# A minibinder for the N-terminal domain of a Eubacteriales resolvase

An arginine on a loop of the target, the N-terminal domain of a resolvase from Eubacteriales, faces the acidic third helix of a 69-residue minibinder. Other basic side chains lie nearby, with a leucine at one edge of the site.

Target sequence: MGNNRAALYCRVDGGGDCETYQRALSAQRGKLEAFARKQGLEPARYYEDAGYPGRDLTRPGLNQMLADWKEGKFDTVLVVKRTRLFRGSIWEEPKWPFPILSANKLDRIPHCGQKR

Starting binder: MEEQVLELIEEAKKSDNSELREIADEFEKDYKEEGVMDKDDIEELIELLQYYKGDNEKFDELLEEVLNQ

A model of the two together, with the target as the first chain:
Amino acid sequence: MGNNRAALYCRVDGGGDCETYQRALSAQRGKLEAFARKQGLEPARYYEDAGYPGRDLTRPGLNQMLADWKEGKFDTVLVVKRTRLFRGSIWEEPKWPFPILSANKLDRIPHCGQKR
Amino acid sequence: MEEQVLELIEEAKKSDNSELREIADEFEKDYKEEGVMDKDDIEELIELLQYYKGDNEKFDELLEEVLNQ
């Protein structure tokens, strides 16, 4: 029964000062904690990156989360939406080694970009 | 910048297309909860909204204005 340890990952790219970043990150954390409760998951780890775009894979919070995954410190990653982890083309997105759940209902970008 | 995006969202919320309305509503909810309009969120929104080009003339005009930013 104790396999539901969640890593809560939050990220903001910018558009504000430090106080604005902290408010946005706090709002994301609260949303993810509520979502974890609904999913029967335990918030075990918290990671955040402030002032980093989603295409930047050198983000310190992201890389600490990847390291902690390798050490078996959590079972599932929670994000508000998938682009908190990566923002870019689907073939540029890393293959994530962990399961991911998104709190936002509409967390899909259409794949059918067929012209015409 | 943020003002133009908000105008676009308000027009999208009036659409006859329920998918477009849901996208606009969720973006607005996230923005109000977080208190910031994240650059990545704006880029993702614009990518999504382009699939709904042709919804109506005002929506298309507002989308074009945002794209020219």

All structures and binding effects here are computed estimates that only experiments could confirm. Each round mutates the template, meaning the best design so far.

At the start, binder helix 3 forms salt bridges with the target's Arg11, Lys81, Arg84 and Arg87. Helix 2 runs from the target's Leu106 past Lys31 to Gln28, and the loop between these helices meets target Thr20 and Asp13.

## The Leu106 edge and the Arg87 loop

Round 1 makes E3K/L48R. Neither Glu3 in binder helix 1 nor Leu48 in helix 3 has a steady target contact. The binder bearing both mutations is predicted to stick far better than the starting design, and it becomes the template. Arg48 hydrogen-bonds to the backbone of target Leu106 and Ile109 and lies against Leu106 and His111, while binder Glu22 and Ile23 gain contact with Ile109. Lys3 makes no steady contact. A long, polar-tipped side chain may suit this edge better than leucine, though both mutations also reduce the binder's net negative charge.

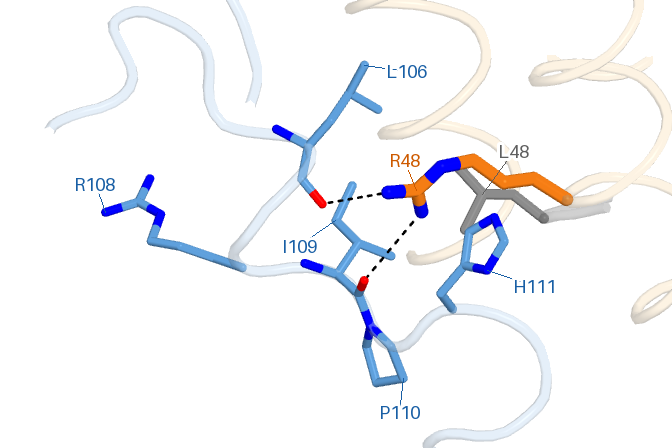
L48R, with the old side chain in gray, the new one in orange and target residues, including Leu106, Ile109 and His111, in blue. These views use one predicted model apiece and draw its polar contacts as dashes; the text goes by what most predictions agree on, which may be fewer bonds.

Round 2 tests E26D/E47I. Binder Glu26 in helix 2 rests on target Lys105 and Leu106 and hydrogen-bonds to the Lys105 backbone; Glu47 in helix 3 pairs with target Arg87. Binding-wise, the variant is predicted to be impaired. Asp26 keeps Leu106 but bonds to target Asn104 instead, and Ile47 only grazes Arg87. The lost salt bridge and the shorter reach at 26 could both contribute.

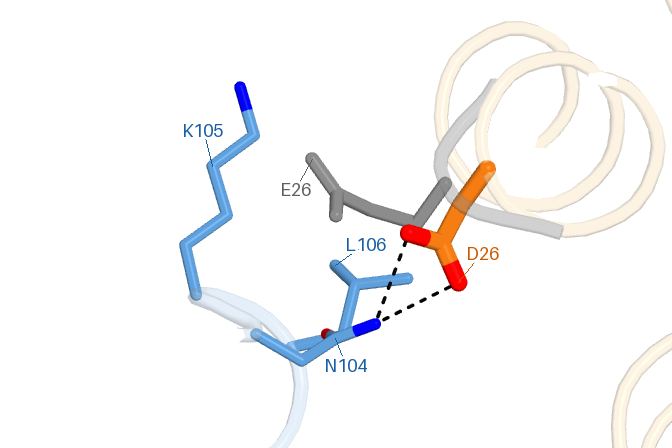
E26D beside target Asn104, Lys105 and Leu106.

Round 3 introduces V36T/D40E. Val36 in the binder loop touches target Thr20 and Tyr21, and Asp40 in helix 3 bridges target Arg11 and Arg87 beside Asp13. In the modelled complex, the change reduces affinity. Thr36 loses Tyr21, while Glu40 keeps its bridge to Arg11 but not to Arg87, despite new contacts with target Pro53 and Gly54. Aspartate's length may fit better between the arginines.

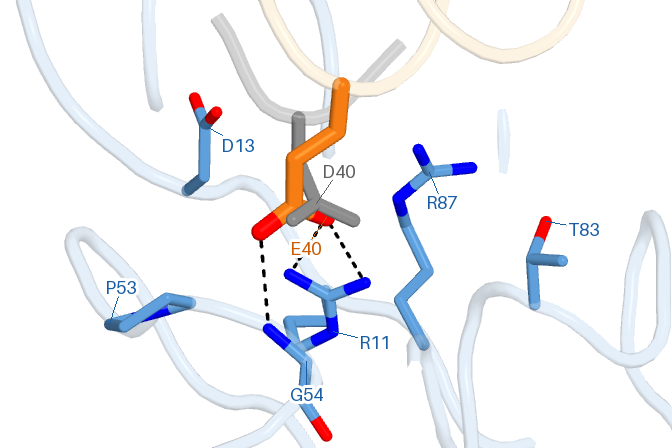
D40E among target Arg11, Asp13, Pro53, Gly54 and Arg87.

Round 4 makes E33Q/R48A. Binder Glu33 in helix 2 pairs with target Lys31, and Arg48 holds the Leu106 edge. This binder is expected to stick far worse than the template, and its pose shifts. Gln33 scarcely reaches Lys31, Ala48 has no steady contact, and helix 2 loses target Ile109. Removing a charge pair and a long side chain together probably loosens separate parts of the interface.

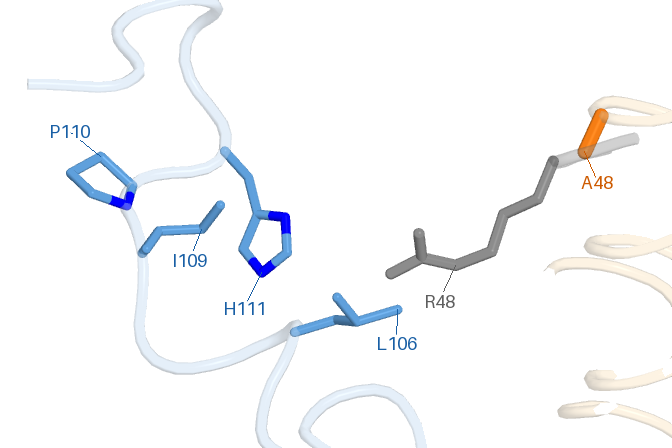
R48A opposite target Leu106, Ile109, Pro110 and His111.

## Around Arg84 and Lys81

Round 5 tests I23A/E34M, both in helix 2. Binder Ile23 lies against target Leu106 and Ile109. Glu34 rests on target Ala24 and Gln28, hydrogen-bonds to Gln28 and pairs with Arg84. Predicted binding is greatly impaired. Ala23 hardly touches Leu106, and Met34 keeps the packing but neither polar interaction. Lost nonpolar surface and lost charge are both plausible causes.

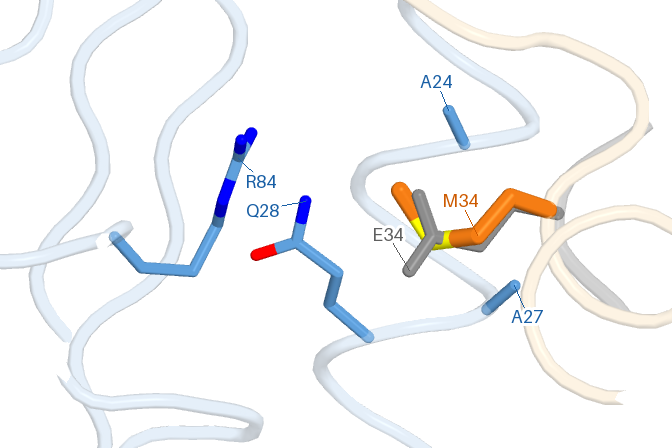
E34M near target Ala24, Gln28 and Arg84.

Round 6 introduces D41Y/E47V in helix 3. Binder Asp41 bridges target Lys81 and Arg84, and Glu47 pairs with Arg87. The computed effect is a large drop in affinity. Tyr41 finds no steady partner and Val47 only brushes Arg87. Binder Asp30 and Asp38 pick up Lys81 and Arg84, respectively, but apparently cannot replace the acids removed from this basic face.

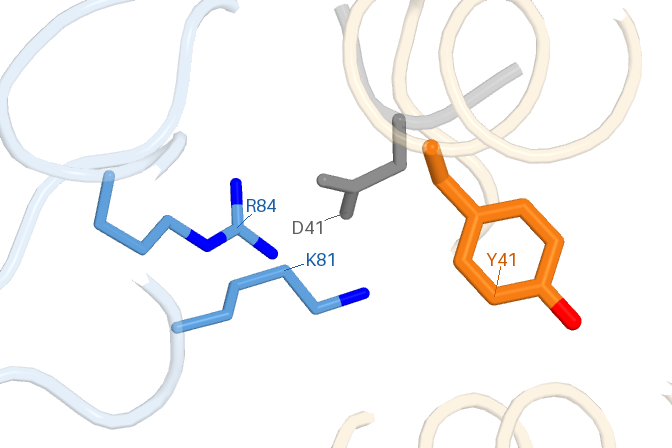
D41Y beside target Lys81 and Arg84.

Round 7 makes E34L/E43R. Binder Glu34 engages target Gln28 and Arg84, and Glu43 in helix 3 pairs with Arg87. The binder bearing them is predicted to stick far worse. No reliable pose emerges, so new contacts cannot be described. On chemical grounds, leucine cannot pair with Arg84, and an arginine at 43 could repel Arg87.

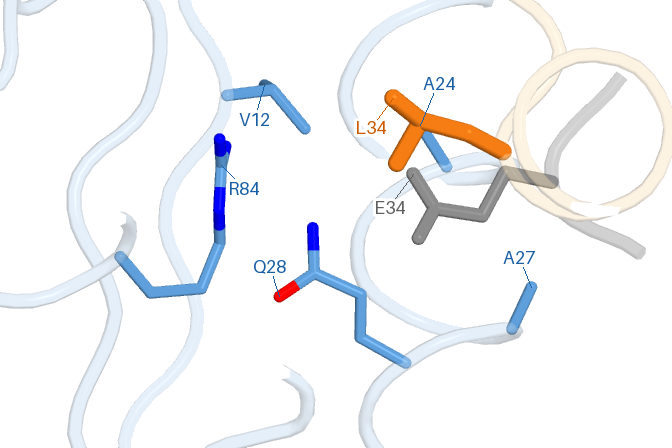
E34L with target Ala24, Ala27, Gln28 and Arg84.

Round 8 tests E2M/D30I. Binder Glu2 in helix 1 has no steady contact, while Asp30 in helix 2 pairs with target Lys31 and hydrogen-bonds to Asn104. Modelled binding is improved, and the variant becomes the template. Ile30 gives up both polar contacts to lie against target Lys81, and Met2 stays off the interface. Binder Glu33 now packs against Lys31 as well as pairing with it. Isoleucine may suit the hydrocarbon stem of Lys81, and it favors a helix more than aspartate does, though its effect is not isolated.

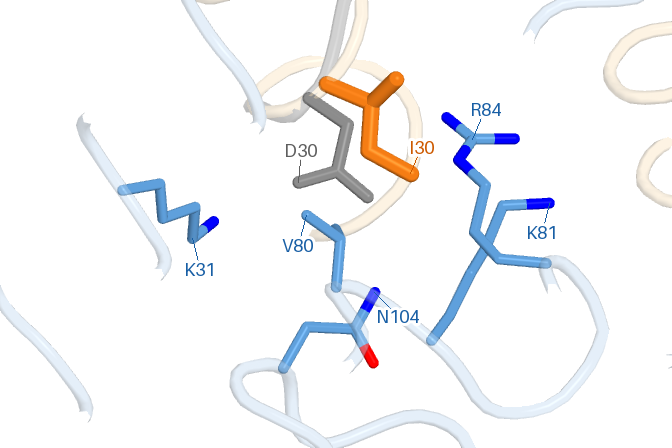
D30I among target Lys31, Val80, Lys81 and Asn104.

## The Arg87 rim and the Ile109 contact

Round 9 introduces E43P/E47Q. Both binder glutamates form salt bridges with target Arg87. For the complex, this is predicted to be an affinity-reducing change. Pro43 merely rests against Arg87, and Gln47 grazes target His111. Neither offers a charge, and proline may also disturb helix 3.

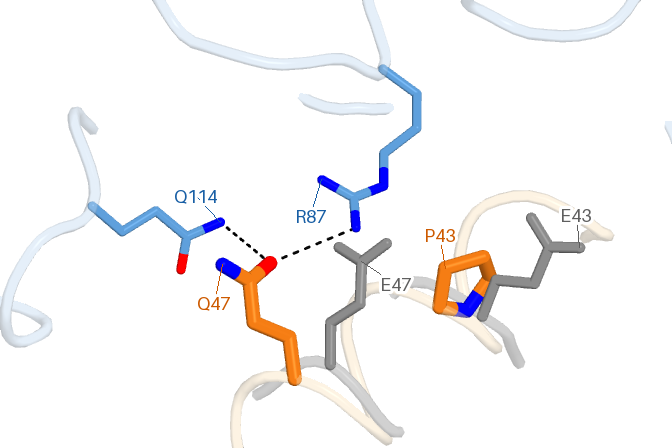
E43P/E47Q with target Arg87 and Gln114.

Round 10 makes E22D/E43L. Binder Glu22 in helix 2 lies against target Ile109, and Glu43 pairs with Arg87. This binder is expected to stick worse than the template. Asp22 touches target Leu106 instead of Ile109, and Leu43 contacts Arg87 without a salt bridge. As with proline, contact alone seems a poor substitute for charge at 43, although Asp22 may share the cost.

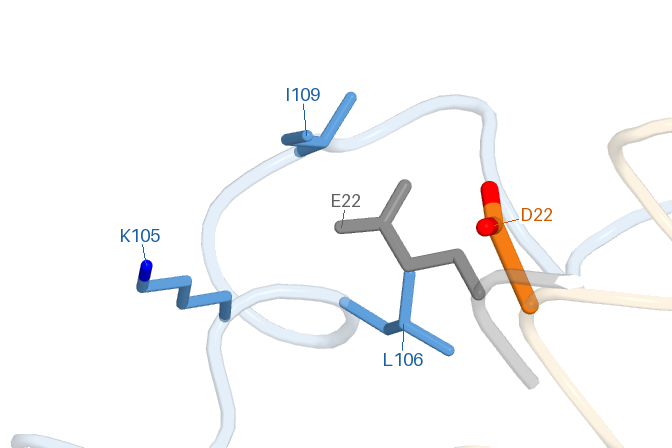
E22D near target Lys105, Leu106 and Ile109.

## The Gln28 helix and the Asp13 loop

Round 11 tests F27T/E34L. Binder Phe27 in helix 2 sits against target Leu106, and Glu34 engages Ala24, Gln28 and Arg84. Binding-wise, the prediction is a severe impairment. Thr27 barely reaches Leu106, while Leu34 lies on target Ala27 and Gln28 with no polar bonds. The pair probably sacrifices both hydrophobic cover and a useful salt bridge.

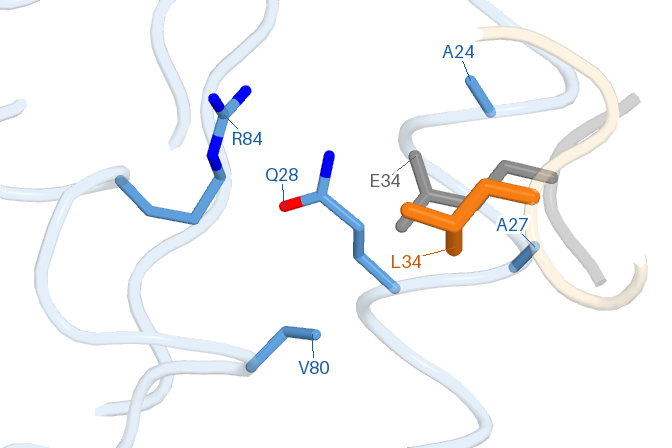
E34L beside target Ala27, Gln28 and Arg84.

Round 12 introduces E34Q/E47L, replacing the binder glutamates that pair with target Arg84 and Arg87. Computed affinity falls sharply. Gln34 preserves the packing on target Ala24 and Gln28, and even the hydrogen bond, but loses the salt bridge; Leu47 only skims Arg87. Because glutamine keeps the shape of glutamate, this points toward charge, at either or both positions.

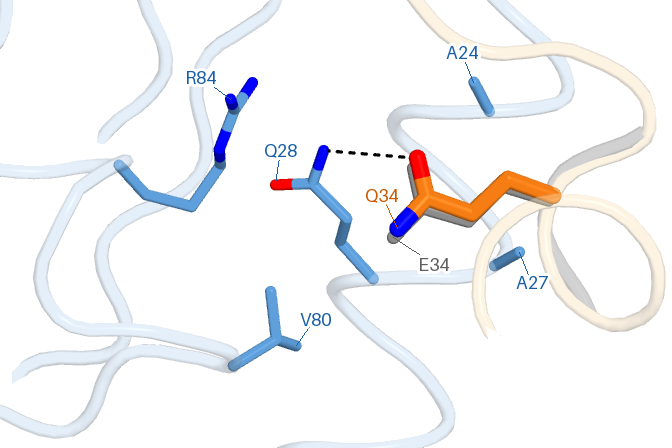
E34Q facing target Ala24, Gln28 and Arg84.

Round 13 makes E22Q/D38N. Binder Glu22 touches target Ile109. Asp38 in the binder loop hydrogen-bonds to the target Asp13 backbone and lies against Asp13 and Tyr21. The binder bearing these amides is predicted to stick far worse, and it has no dependable pose. Neither acid forms a salt bridge in the template, so the contacts do not explain so large an effect.

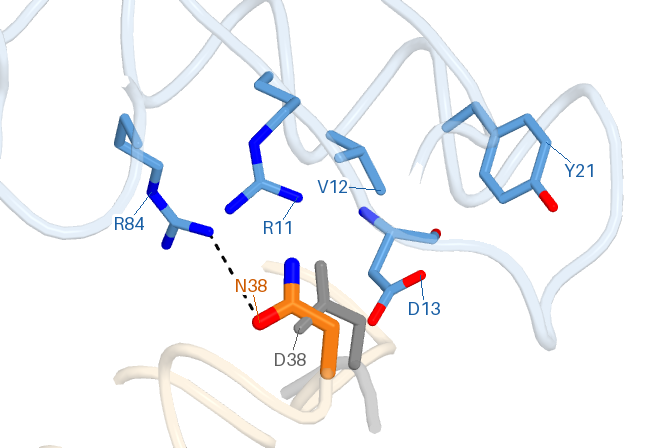
D38N near target Arg11, Asp13, Tyr21 and Arg84.

Round 14 tests I23W/D38S. Binder Ile23 touches target Ile109, and Asp38 sits against Asp13 and Tyr21. Modelled binding is heavily impaired. Trp23 meets target Leu106 instead, and binder Glu22 and Phe27 lose their contacts along that edge. Ser38 hydrogen-bonds to Asp13 but leaves Tyr21. Tryptophan may crowd its neighbors, and position 38 may need its acid.

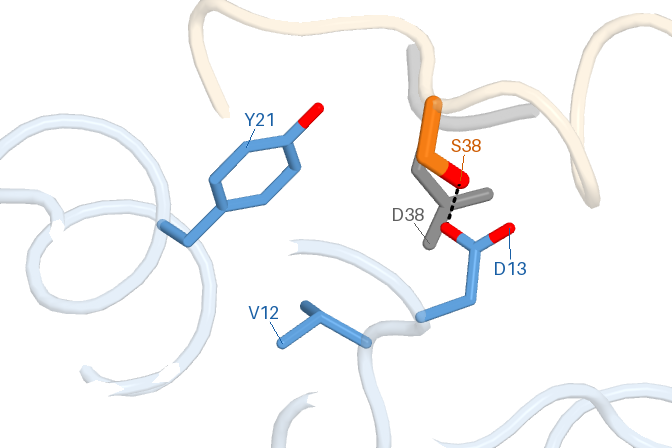
D38S beside target Val12, Asp13 and Tyr21.

## Lys31 and its neighbors

Round 15 introduces E33D/E34F. Binder Glu33 lies along target Lys31 and pairs with it, while Glu34 engages Gln28 and Arg84. The change is predicted to reduce affinity greatly. Asp33 keeps the salt bridge but not the packing. Phe34 spreads over target Ala27, Gln28, Lys31 and Val80, yet this broader contact seems not to make up for the lost polar bonds.

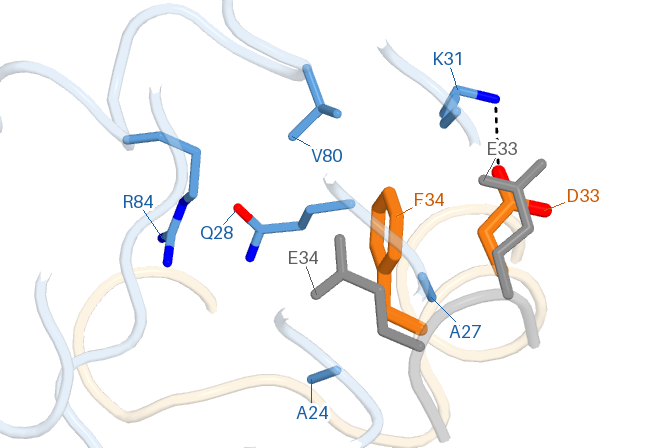
E33D/E34F among target Ala27, Gln28, Lys31, Val80 and Arg84.

Round 16 makes E33R/E47D, at the binder glutamates paired with target Lys31 and Arg87. This binder is expected to stick far worse, and its placement is uncertain. Arg33 would put a positive charge against Lys31, and Asp47 may be too short for Arg87, but no trustworthy pose supports either explanation.

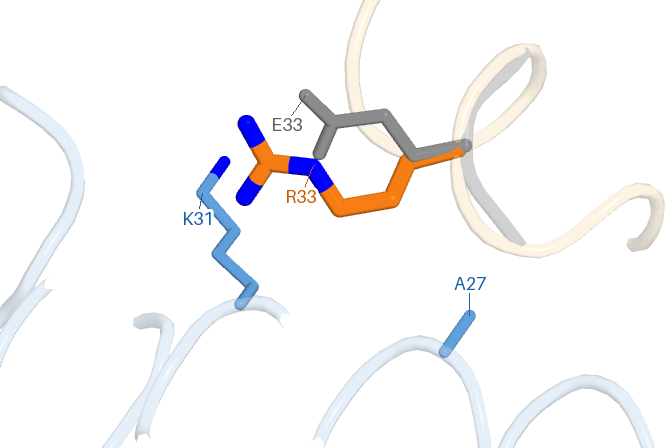
E33R, laid onto the template's pose, with target Ala27 and Lys31.

## From His111 across to Thr83

Round 17 tests M2E/R48K. Binder Met2 has no steady contact, and Arg48 now lies against target Leu106 and His111. Predicted binding is essentially unchanged, and the template stays. Neither Glu2 nor Lys48 makes a steady contact, so the specific contacts of Arg48 appear dispensable. Length or positive charge, which lysine shares and leucine and alanine lack, may matter more. The result also suggests that D30I contributes more than E2M in round 8.

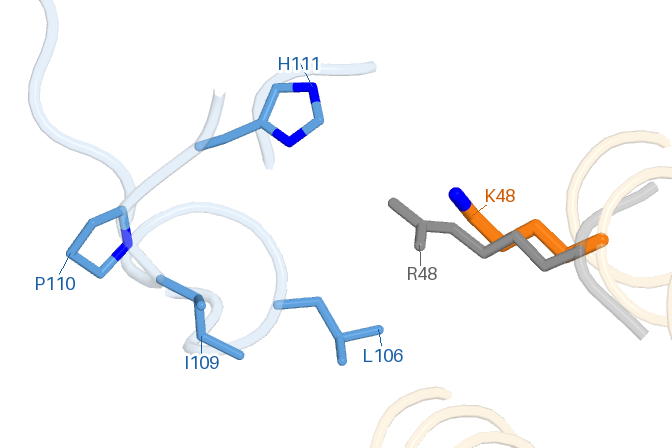
R48K opposite target Leu106, Ile109 and His111.

Round 18 introduces E26D/F27I. Both binder residues lie against target Leu106. The computed change is strongly affinity-reducing, and no credible pose is found. Smaller side chains may leave Leu106 poorly covered, consistent with the earlier variants carrying Asp26 or Thr27.

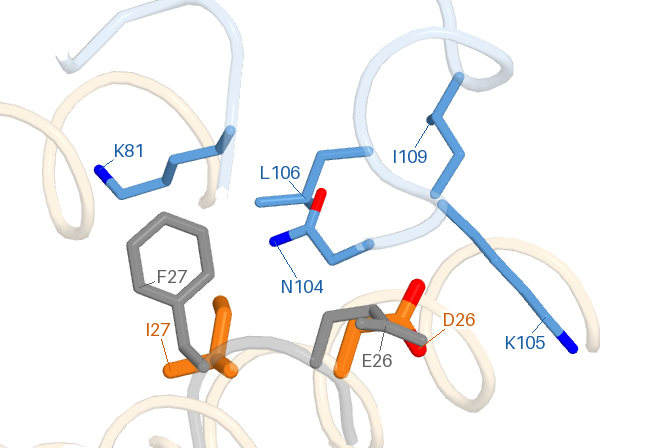
E26D/F27I, laid onto the template's pose, near target Lys81, Asn104, Lys105 and Leu106.

Round 19 makes K39R/E44D in helix 3. Binder Lys39 only grazes target Asp13. Glu44 pairs with target Lys81, hydrogen-bonds to Thr83 and rests on Thr83 and Arg87. The binder bearing both is predicted to stick about as well as the template, which is retained. Arg39 remains marginal, and Asp44 reproduces the glutamate's contacts, which likely explains the tolerance.

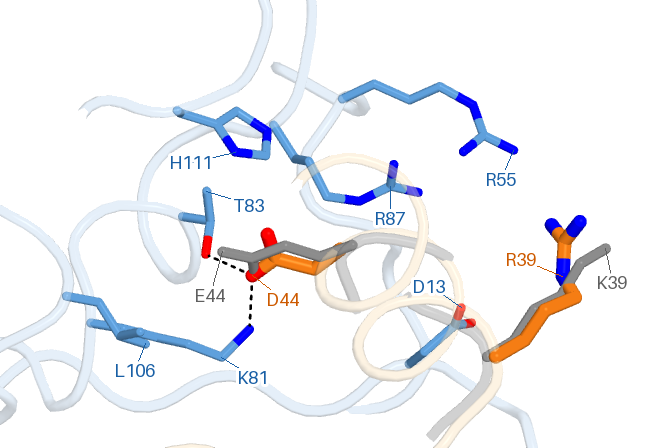
K39R/E44D with target Asp13, Lys81, Thr83 and Arg87.

## What this target wants

The best design is the round 8 template, carrying E2M/E3K/D30I/L48R. It is predicted to bind far better than the start, with a confidently modelled interface.

Final binder: MMKQVLELIEEAKKSDNSELREIADEFEKIYKEEGVMDKDDIEELIERLQYYKGDNEKFDELLEEVLNQ

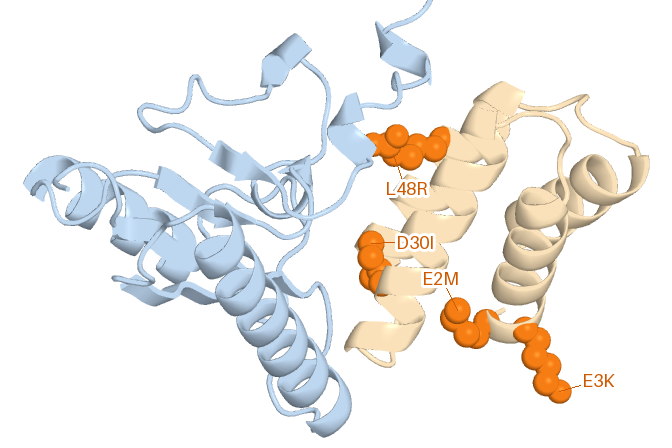
The final complex, with the target in pale blue, the binder in pale orange and the side chains changed from the start as orange spheres.

Since mutations come in pairs, individual preferences remain inferences. The predictions favor an acidic binder face matched to the target's basic residues: Glu33 for Lys31, Glu34 for Gln28 and Arg84, Asp40 for Arg11 and Arg87, Asp41 for Lys81 and Arg84, and Glu43 and Glu47 for Arg87. Binder position 44 accepts either acid, and 39 takes lysine or arginine. In the binder loop, they favor Val36 and Asp38 against target Tyr21.

They also favor nonpolar contact in specific places: Ile30 against target Lys81, Glu22 and Ile23 against Ile109, and Glu26 and Phe27 against Leu106. Binder position 48 appears to suit a long basic side chain.

The predictions argue against neutralizing or reversing the acids that face target arginines or Lys31, especially Glu34 and Glu47, even where a replacement adds packing. They likewise disfavor shrinking the helix 2 side chains along the Leu106 edge or placing tryptophan at binder position 23.